The target was the bacterial UPF0235 protein ENO24_05250.

Target sequence: MESHDEESQPTSVVLSVRVVPGASKSEIVGTEGDALKVRVAAPPVKGKANRELTKTLARALGIASRDVEVVAGHTARLKKVRVHGADPAAVSRLLASTDRLG

Starting nanobody, numbered sequentially along the chain: QVQLVESGGGLVQPGGSLRLSCAASGFTFNFAIMYWVRQAPGKGPEWLSHMILATGSTKYTDSVKGRFTISRDNAKNTLYLQMNSLKPDDTAVYYCVAKTISSPGLDYWGQGTQVTVSS

Predicted complex (target, then binder):
């Protein structure tokens, strides 16, 4: 049996995030409505909060900040964020606070 | 669009077995947490089991542990529940439920499949 697997492209997913700026620390704090709720330790100045958001998500997912991109809602608290190359196990850790069997 | 379609329910005698299937589409299967939930008439939903699809990790409630087994086939995007040693108290509508990363605050429900255990 040939053991070759074709190299697959890294998986990209888009998630909804609700951002709370001006927090004392940056952390994923659960969900609000459809979205992942994230507090960011950055002032509510658009560029700073978005940079802190991407750092926070990248750290949680174990990937580089350049692989996390705000793709919609740049000036809004509700944002769409594309994530490239995240390990599925790391993604499931983001869901852990919402797990029904906890 | 997320779709979950359950099948495999039916009428079975106490002590019997059934295998439920849940065909899933519209989301990245391996990123989800998936559940089996049942609802008996006049009762609230009972969350029976989960699988974290990325790792295969599972949990069960005490009422079904040792009798029910959750499993999946990643190639078919399908979740299963093997139900053994069935009892009349297991009579319920059984639902497949998914929590996905794109809308992490939502639980997506299938339409359910009826399981009836009667002597």

All structures and binding outcomes described here were computed, and none was measured.

## Round 1: positions 31 and 50

With tryptophan in place of Phe31 in CDR1 and tyrosine in place of His50 in CDR2, the nanobody was predicted to bind more weakly. Phe31 had rested against target Thr11, Val13, Pro88 and Val91, while His50 had hydrogen-bonded to target Asp99 and touched target Leu101. The larger rings may have crowded these sites, but the variant could not be placed reliably. The starting design remained the baseline.

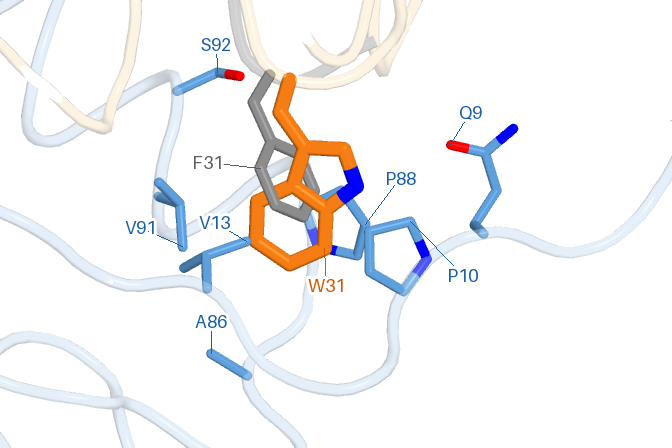
Tryptophan in place of Phe31, with the old side chain gray, the new one orange and target residues, including Val13, Pro88 and Val91, blue. The close-ups each come from a single predicted structure, whose polar contacts are dashed; the description keeps to bonds found in a majority of the models.

## Round 2: positions 32 and 106

Glycine in place of Ala32 in CDR1, with proline in place of Leu106 in CDR3, sent computed binding sharply down. Ala32 had only grazed target Leu95, and Leu106 had leaned on target Asp34. Glycine loosens a backbone and proline restricts it, so either could have disturbed its loop, though there was no dependable model to check. Neither was kept.

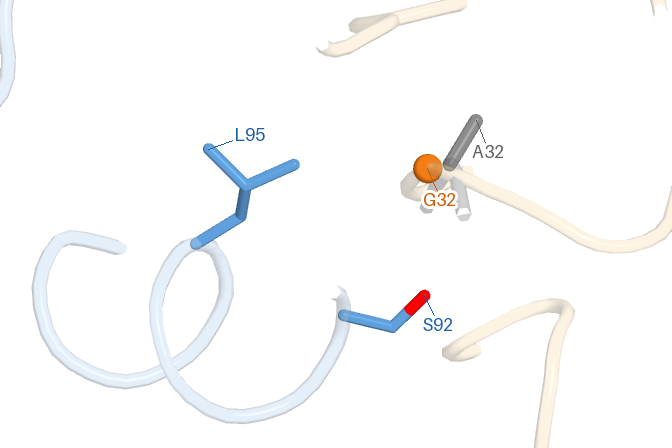
Glycine in place of Ala32, with target Ser92 and Leu95.

## Round 3: position 31

Lysine in place of Phe31 gave a much lower predicted affinity and was discarded. No trustworthy binding geometry emerged, but the loss belonged to this mutation alone. Target Val13, Pro88 and Val91 offered a nonpolar surface, probably a poor home for a flexible, charged side chain.

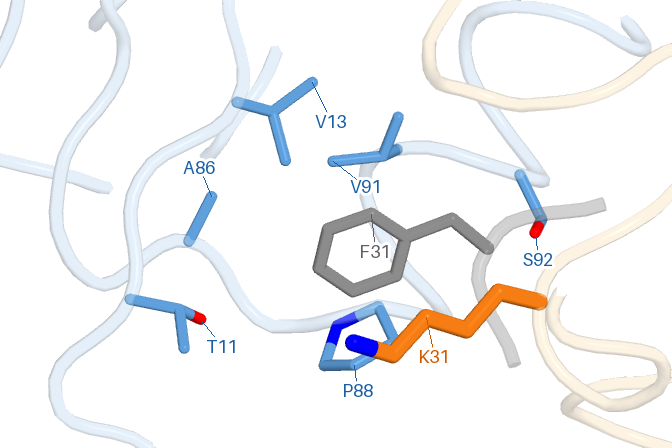
Lysine in place of Phe31, with target Thr11, Val13, Pro88 and Val91.

## Round 4: positions 33 and 99

A variant with threonine in place of Ile33 in CDR1 and glutamine in place of Lys99 in CDR3 was predicted to bind far more weakly, so the baseline stood. Ile33 had contacted target Leu95 and Asp99. The binder's Lys99 had lain against target Thr98, close to the like charge of target Arg100. Lost packing may have outweighed any relief of repulsion, but the modelled complex was too uncertain to tell.

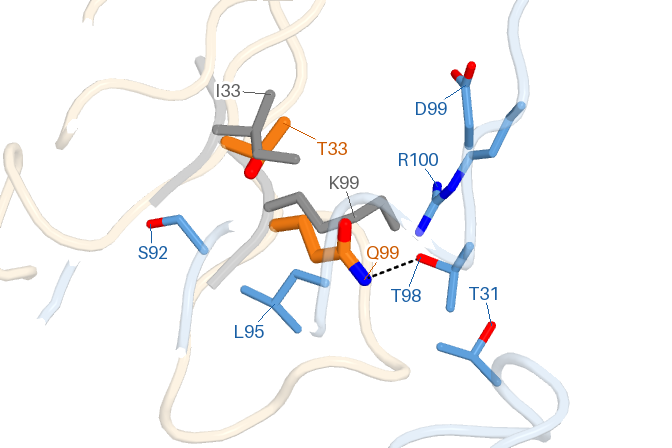
Glutamine in place of Lys99 and threonine in place of Ile33, with target Leu95, Thr98, Asp99 and Arg100.

## Round 5: positions 101 and 103

Phenylalanine in place of Ile101 and asparagine in place of Ser103, both in CDR3, raised computed binding and became the new baseline. The ring kept isoleucine's contacts with target Val13, Leu15, Val91 and Leu94, gave up Leu95, and reached Leu61 and Val83, apparently going deeper into a hydrophobic pocket between strands and helices. Where Ser103 had merely brushed target Asp34, Asn103 hydrogen-bonded to target Ser16. Nearby, binder Ser102 gained a hydrogen bond to the backbone of target Val14, and binder Pro104 met target Leu15. Either mutation could have supplied the gain.

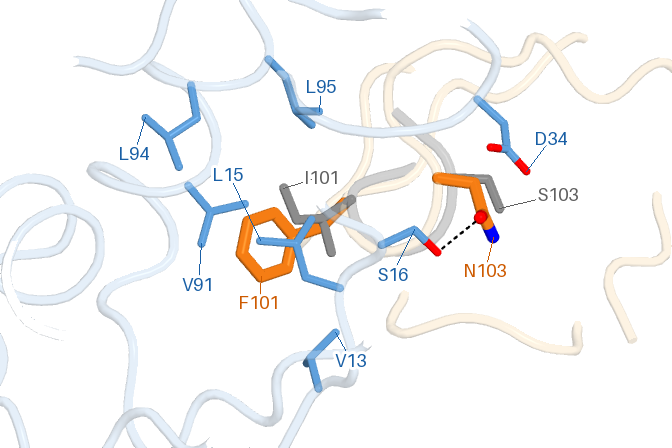
Phenylalanine in place of Ile101 and asparagine in place of Ser103, with target Val13, Leu15, Ser16, Asp34 and Val91.

## Round 6: positions 104 and 105

With leucine in place of Pro104 and glutamine in place of Gly105, predicted affinity was far lower, and both were dropped. In CDR3, Pro104 had nestled against target Leu15, Thr31, Ala35 and Leu36, and Gly105 had made a main-chain hydrogen bond with target Asp34. The proline and glycine may have set a loop shape that the replacements could not adopt, although the variant gave no reliable structure.

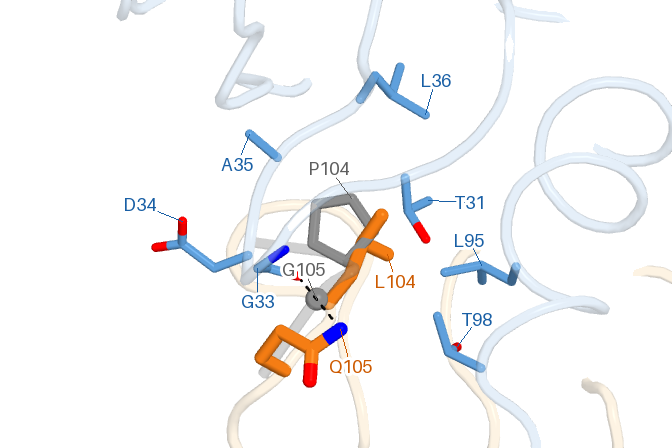
Leucine in place of Pro104 and glutamine in place of Gly105, with target Thr31, Asp34, Ala35 and Leu36.

## Round 7: positions 99 and 102

Glycine in place of Lys99 and threonine in place of Ser102 lowered computed binding, leaving the baseline unchanged. Glycine lost the contact with target Thr98. Threonine preserved the main-chain pairing with target Ser16 but not the hydrogen bond to Val14. Elsewhere, binder Phe31 lost target Thr11 and binder Phe101 lost target Val83, which a new contact between binder Ile52 and target Ala96 apparently did not offset.

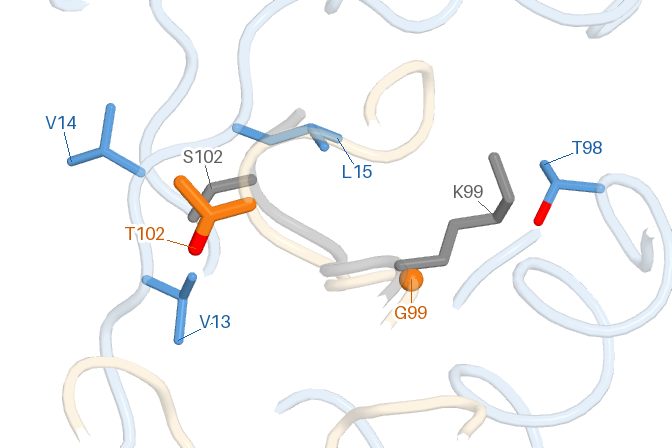
Threonine in place of Ser102 and glycine in place of Lys99, with target Val13, Val14, Leu15 and Thr98.

## Round 8: positions 31 and 33

Given tyrosine in place of Phe31 and leucine in place of Ile33, the nanobody was predicted to bind more tightly, and both mutations were carried forward. Tyr31 stayed on target Val13, Pro88 and Val91, exchanged Thr11 for Ala86, and hydrogen-bonded to the Ala86 backbone. Leu33 touched target Leu95 and Asp99, just as isoleucine had. A hydroxyl finding a partner beside a nonpolar patch was the more visible explanation, but leucine may also have contributed.

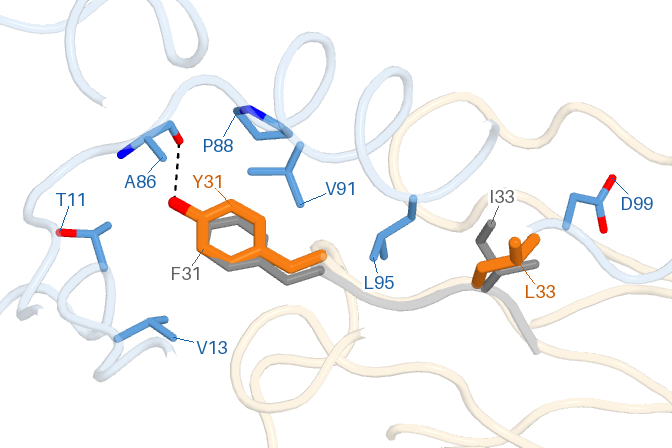
Tyrosine in place of Phe31 and leucine in place of Ile33, with target Val13, Ala86, Pro88, Leu95 and Asp99.

## Round 9: positions 32 and 52

Serine in place of Ala32 and leucine in place of Ile52 gave a higher predicted affinity and joined the baseline. Ser32, like alanine, hardly reached target Leu95. In CDR2, however, Leu52 settled against Ser92 and Ala96, a turn apart on a target helix, where isoleucine had only skimmed Ser92. Branching farther from the backbone probably suited that surface, though leucine was not tested alone.

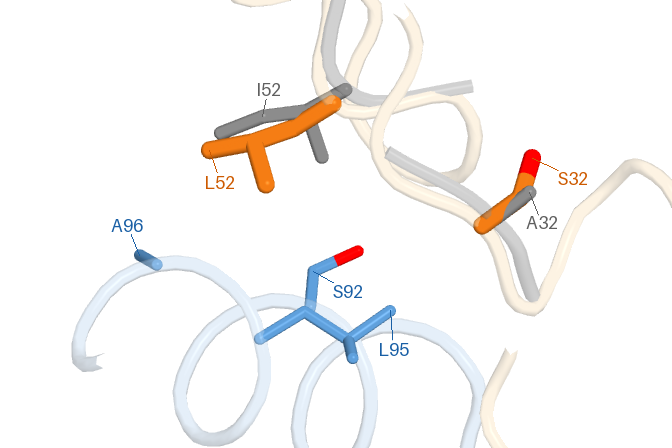
Leucine in place of Ile52 and serine in place of Ala32, with target Ser92, Leu95 and Ala96.

## Round 10: position 54

With glycine in place of Ala54 in CDR2, computed binding went up, and this became the baseline. Alanine's contact with target Pro88 gave way to a hydrogen bond from the glycine backbone to target Ser92. Binder Asn30 and Thr55 picked up target Pro88 and Ala89, respectively, while binder Lys59 lost a hydrogen bond to the backbone of target Gly102. Removing the methyl group seemingly let the loop sit closer to the helix.

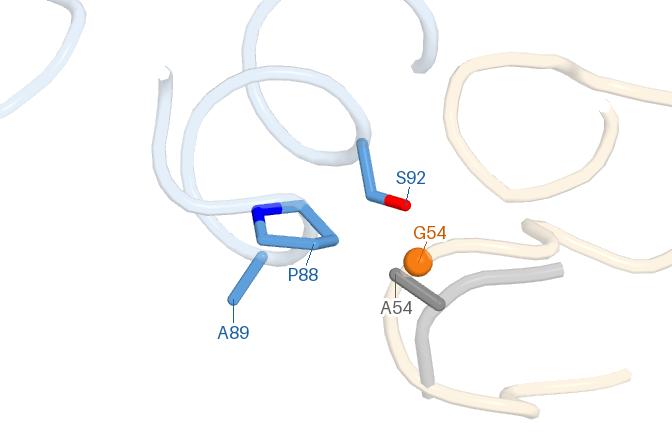
Glycine in place of Ala54, with target Pro88, Ala89 and Ser92.

## Round 11: positions 30 and 101

Alanine in place of Asn30 and tyrosine in place of Phe101 made predicted affinity much lower and were not kept. In CDR1, Ala30 still touched target Pro88. Tyr101 retained target Val13, Leu15 and Val91 but lost Leu61 and Val83, and neighbouring binder Ser102 lost its hydrogen bond to target Val14. The cost of burying a hydroxyl in a hydrophobic pocket was the likelier cause, although CDR1 also shed contacts with target Thr11 and Ala86.

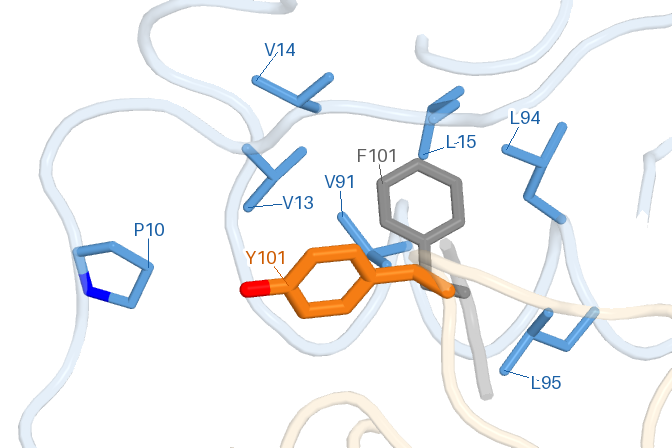
Tyrosine in place of Phe101, with target Val13, Leu15, Val91 and Leu94.

## Round 12: positions 52 and 103

With isoleucine in place of Leu52 and serine in place of Asn103, both starting residues, the design was predicted to bind more weakly. Ile52 touched target Ser92 but no longer Ala96, and the shorter Ser103 lacked the hydrogen bond to target Ser16. At least one of those interactions probably mattered, and the baseline kept both.

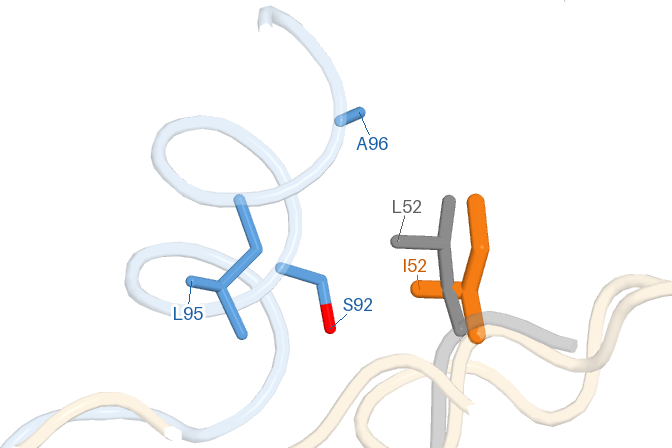
Isoleucine in place of Leu52, with target Ser92, Leu95 and Ala96.

## Round 13: positions 31 and 32

Valine in place of Tyr31 and asparagine in place of Ser32 brought computed binding steeply down and were set aside. The variant's placement was uncertain, but valine was presumably too short to cover target Val13, Pro88 and Val91, and it had no hydroxyl for the Ala86 backbone. Asparagine may also have been too bulky where serine had scarcely met target Leu95.

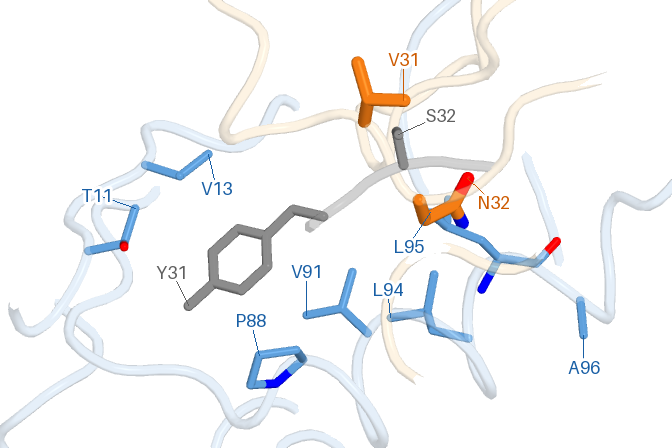
Valine in place of Tyr31 and asparagine in place of Ser32, laid onto the baseline's pose, with target Val13, Pro88, Val91 and Leu95.

## Round 14: positions 101 and 102

With tryptophan in place of Phe101 and arginine in place of Ser102, predicted affinity was far lower, and the baseline held. Tryptophan reached all of phenylalanine's partners plus target Leu94, so its contacts did not explain the drop. Arginine kept the main-chain pairing with target Ser16 but lost the hydrogen bond to Val14. Binder Thr28 and Tyr31 also lost packing against target Thr11 and Ala86, respectively. Either large side chain might have shifted the nanobody.

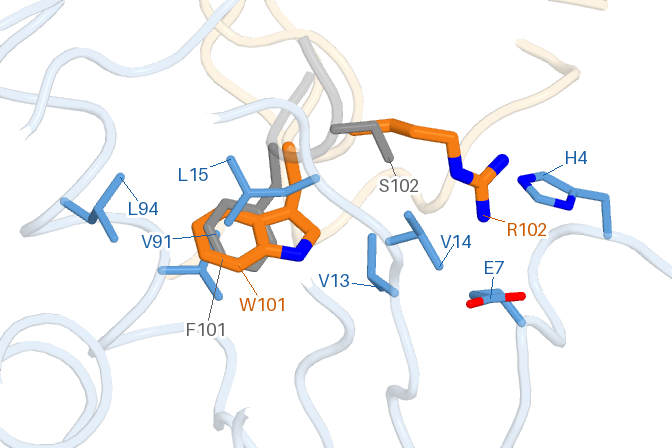
Tryptophan in place of Phe101 and arginine in place of Ser102, with target Val13, Val14, Leu15, Val91 and Leu94.

## Round 15: position 99

Glycine in place of Lys99, this time alone, was predicted to weaken binding greatly and was rejected. The contact with target Thr98 disappeared, binder Thr28 and Tyr31 left target Thr11, and binder Pro104 left target Thr31, although binder His50 gained packing against target Asp99. Despite the nearby positive charge of target Arg100, lysine seemed to earn its place through packing or by supporting CDR3.

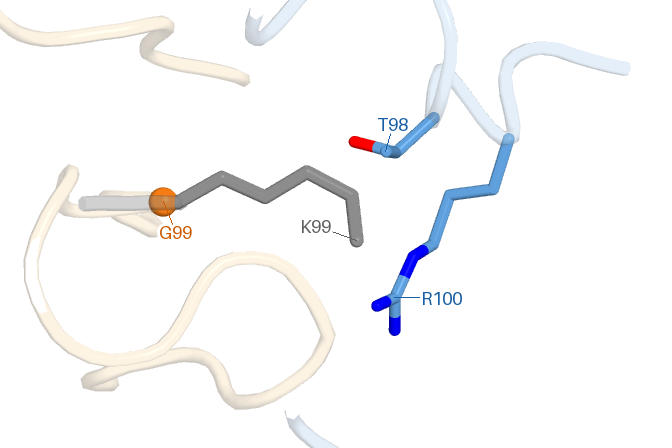
Glycine in place of Lys99, with target Thr98 and Arg100.

## Round 16: positions 31 and 52

With phenylalanine in place of Tyr31 and isoleucine in place of Leu52, computed binding fell far below the baseline, which was retained. Phe31 covered the same target residues as tyrosine but could not hydrogen-bond to Ala86. Ile52 again lost target Ala96, and binder Asn30 lost target Pro88. The larger drop than in round 12, which shared Ile52, suggested that the tyrosine hydroxyl mattered, without isolating it.

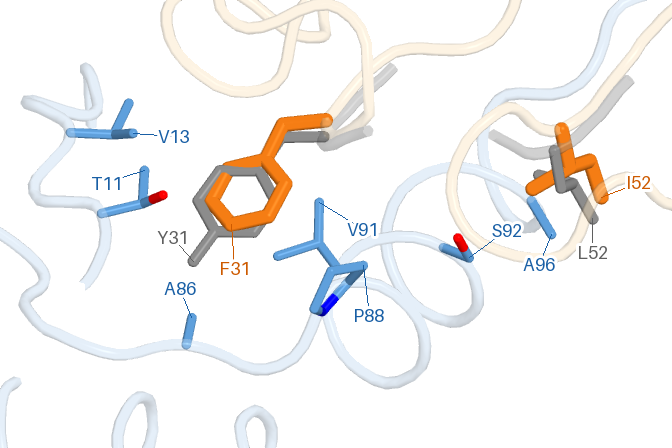
Phenylalanine in place of Tyr31 and isoleucine in place of Leu52, with target Ala86, Pro88, Ser92 and Ala96.

## The resulting design

The best design was the baseline from round 10, carrying Tyr31, Ser32, Leu33, Leu52, Gly54, Phe101 and Asn103. It was predicted to bind far more tightly than the start, with a confidently modelled interface.

Final sequence: QVQLVESGGGLVQPGGSLRLSCAASGFTFNYSLMYWVRQAPGKGPEWLSHMLLGTGSTKYTDSVKGRFTISRDNAKNTLYLQMNSLKPDDTAVYYCVAKTFSNPGLDYWGQGTQVTVSS

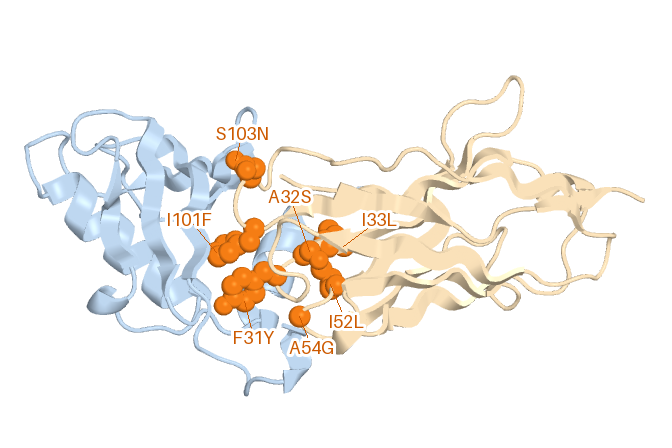
The whole final complex, with the target pale blue, the binder pale orange and side chains that differ from the start as orange spheres.

## What the target wants

In CDR3, the predictions favored phenylalanine at 101, in the pocket lined by target Val13, Leu15, Leu61, Val83 and Val91. Beside it, small polar Ser102 and Asn103 hydrogen-bonded to the target strand at Val14 and Ser16. Binder Pro104, Gly105 and Leu106 followed the surface around target Asp34, and binder Lys99 was worth keeping despite its charge.

Along the target helix, the predictions favored tyrosine at binder position 31, with its ring on a nonpolar patch and a hydrogen bond to target Ala86, together with leucine at 33 and 52 and glycine at 54. Binder Tyr35, Trp47, His50 and Asp107 held target Asp99 and Arg100 through hydrogen bonds, packing and a salt bridge, though of these only His50 was varied.

The clearest things to avoid were lysine at binder position 31 and glycine at 99, each of which lowered predicted affinity on its own. Paired mutations argued less directly against tryptophan or valine at 31, tyrosine or tryptophan at 101, larger residues at 102, and changes to the proline and glycine pattern from 104 to 106.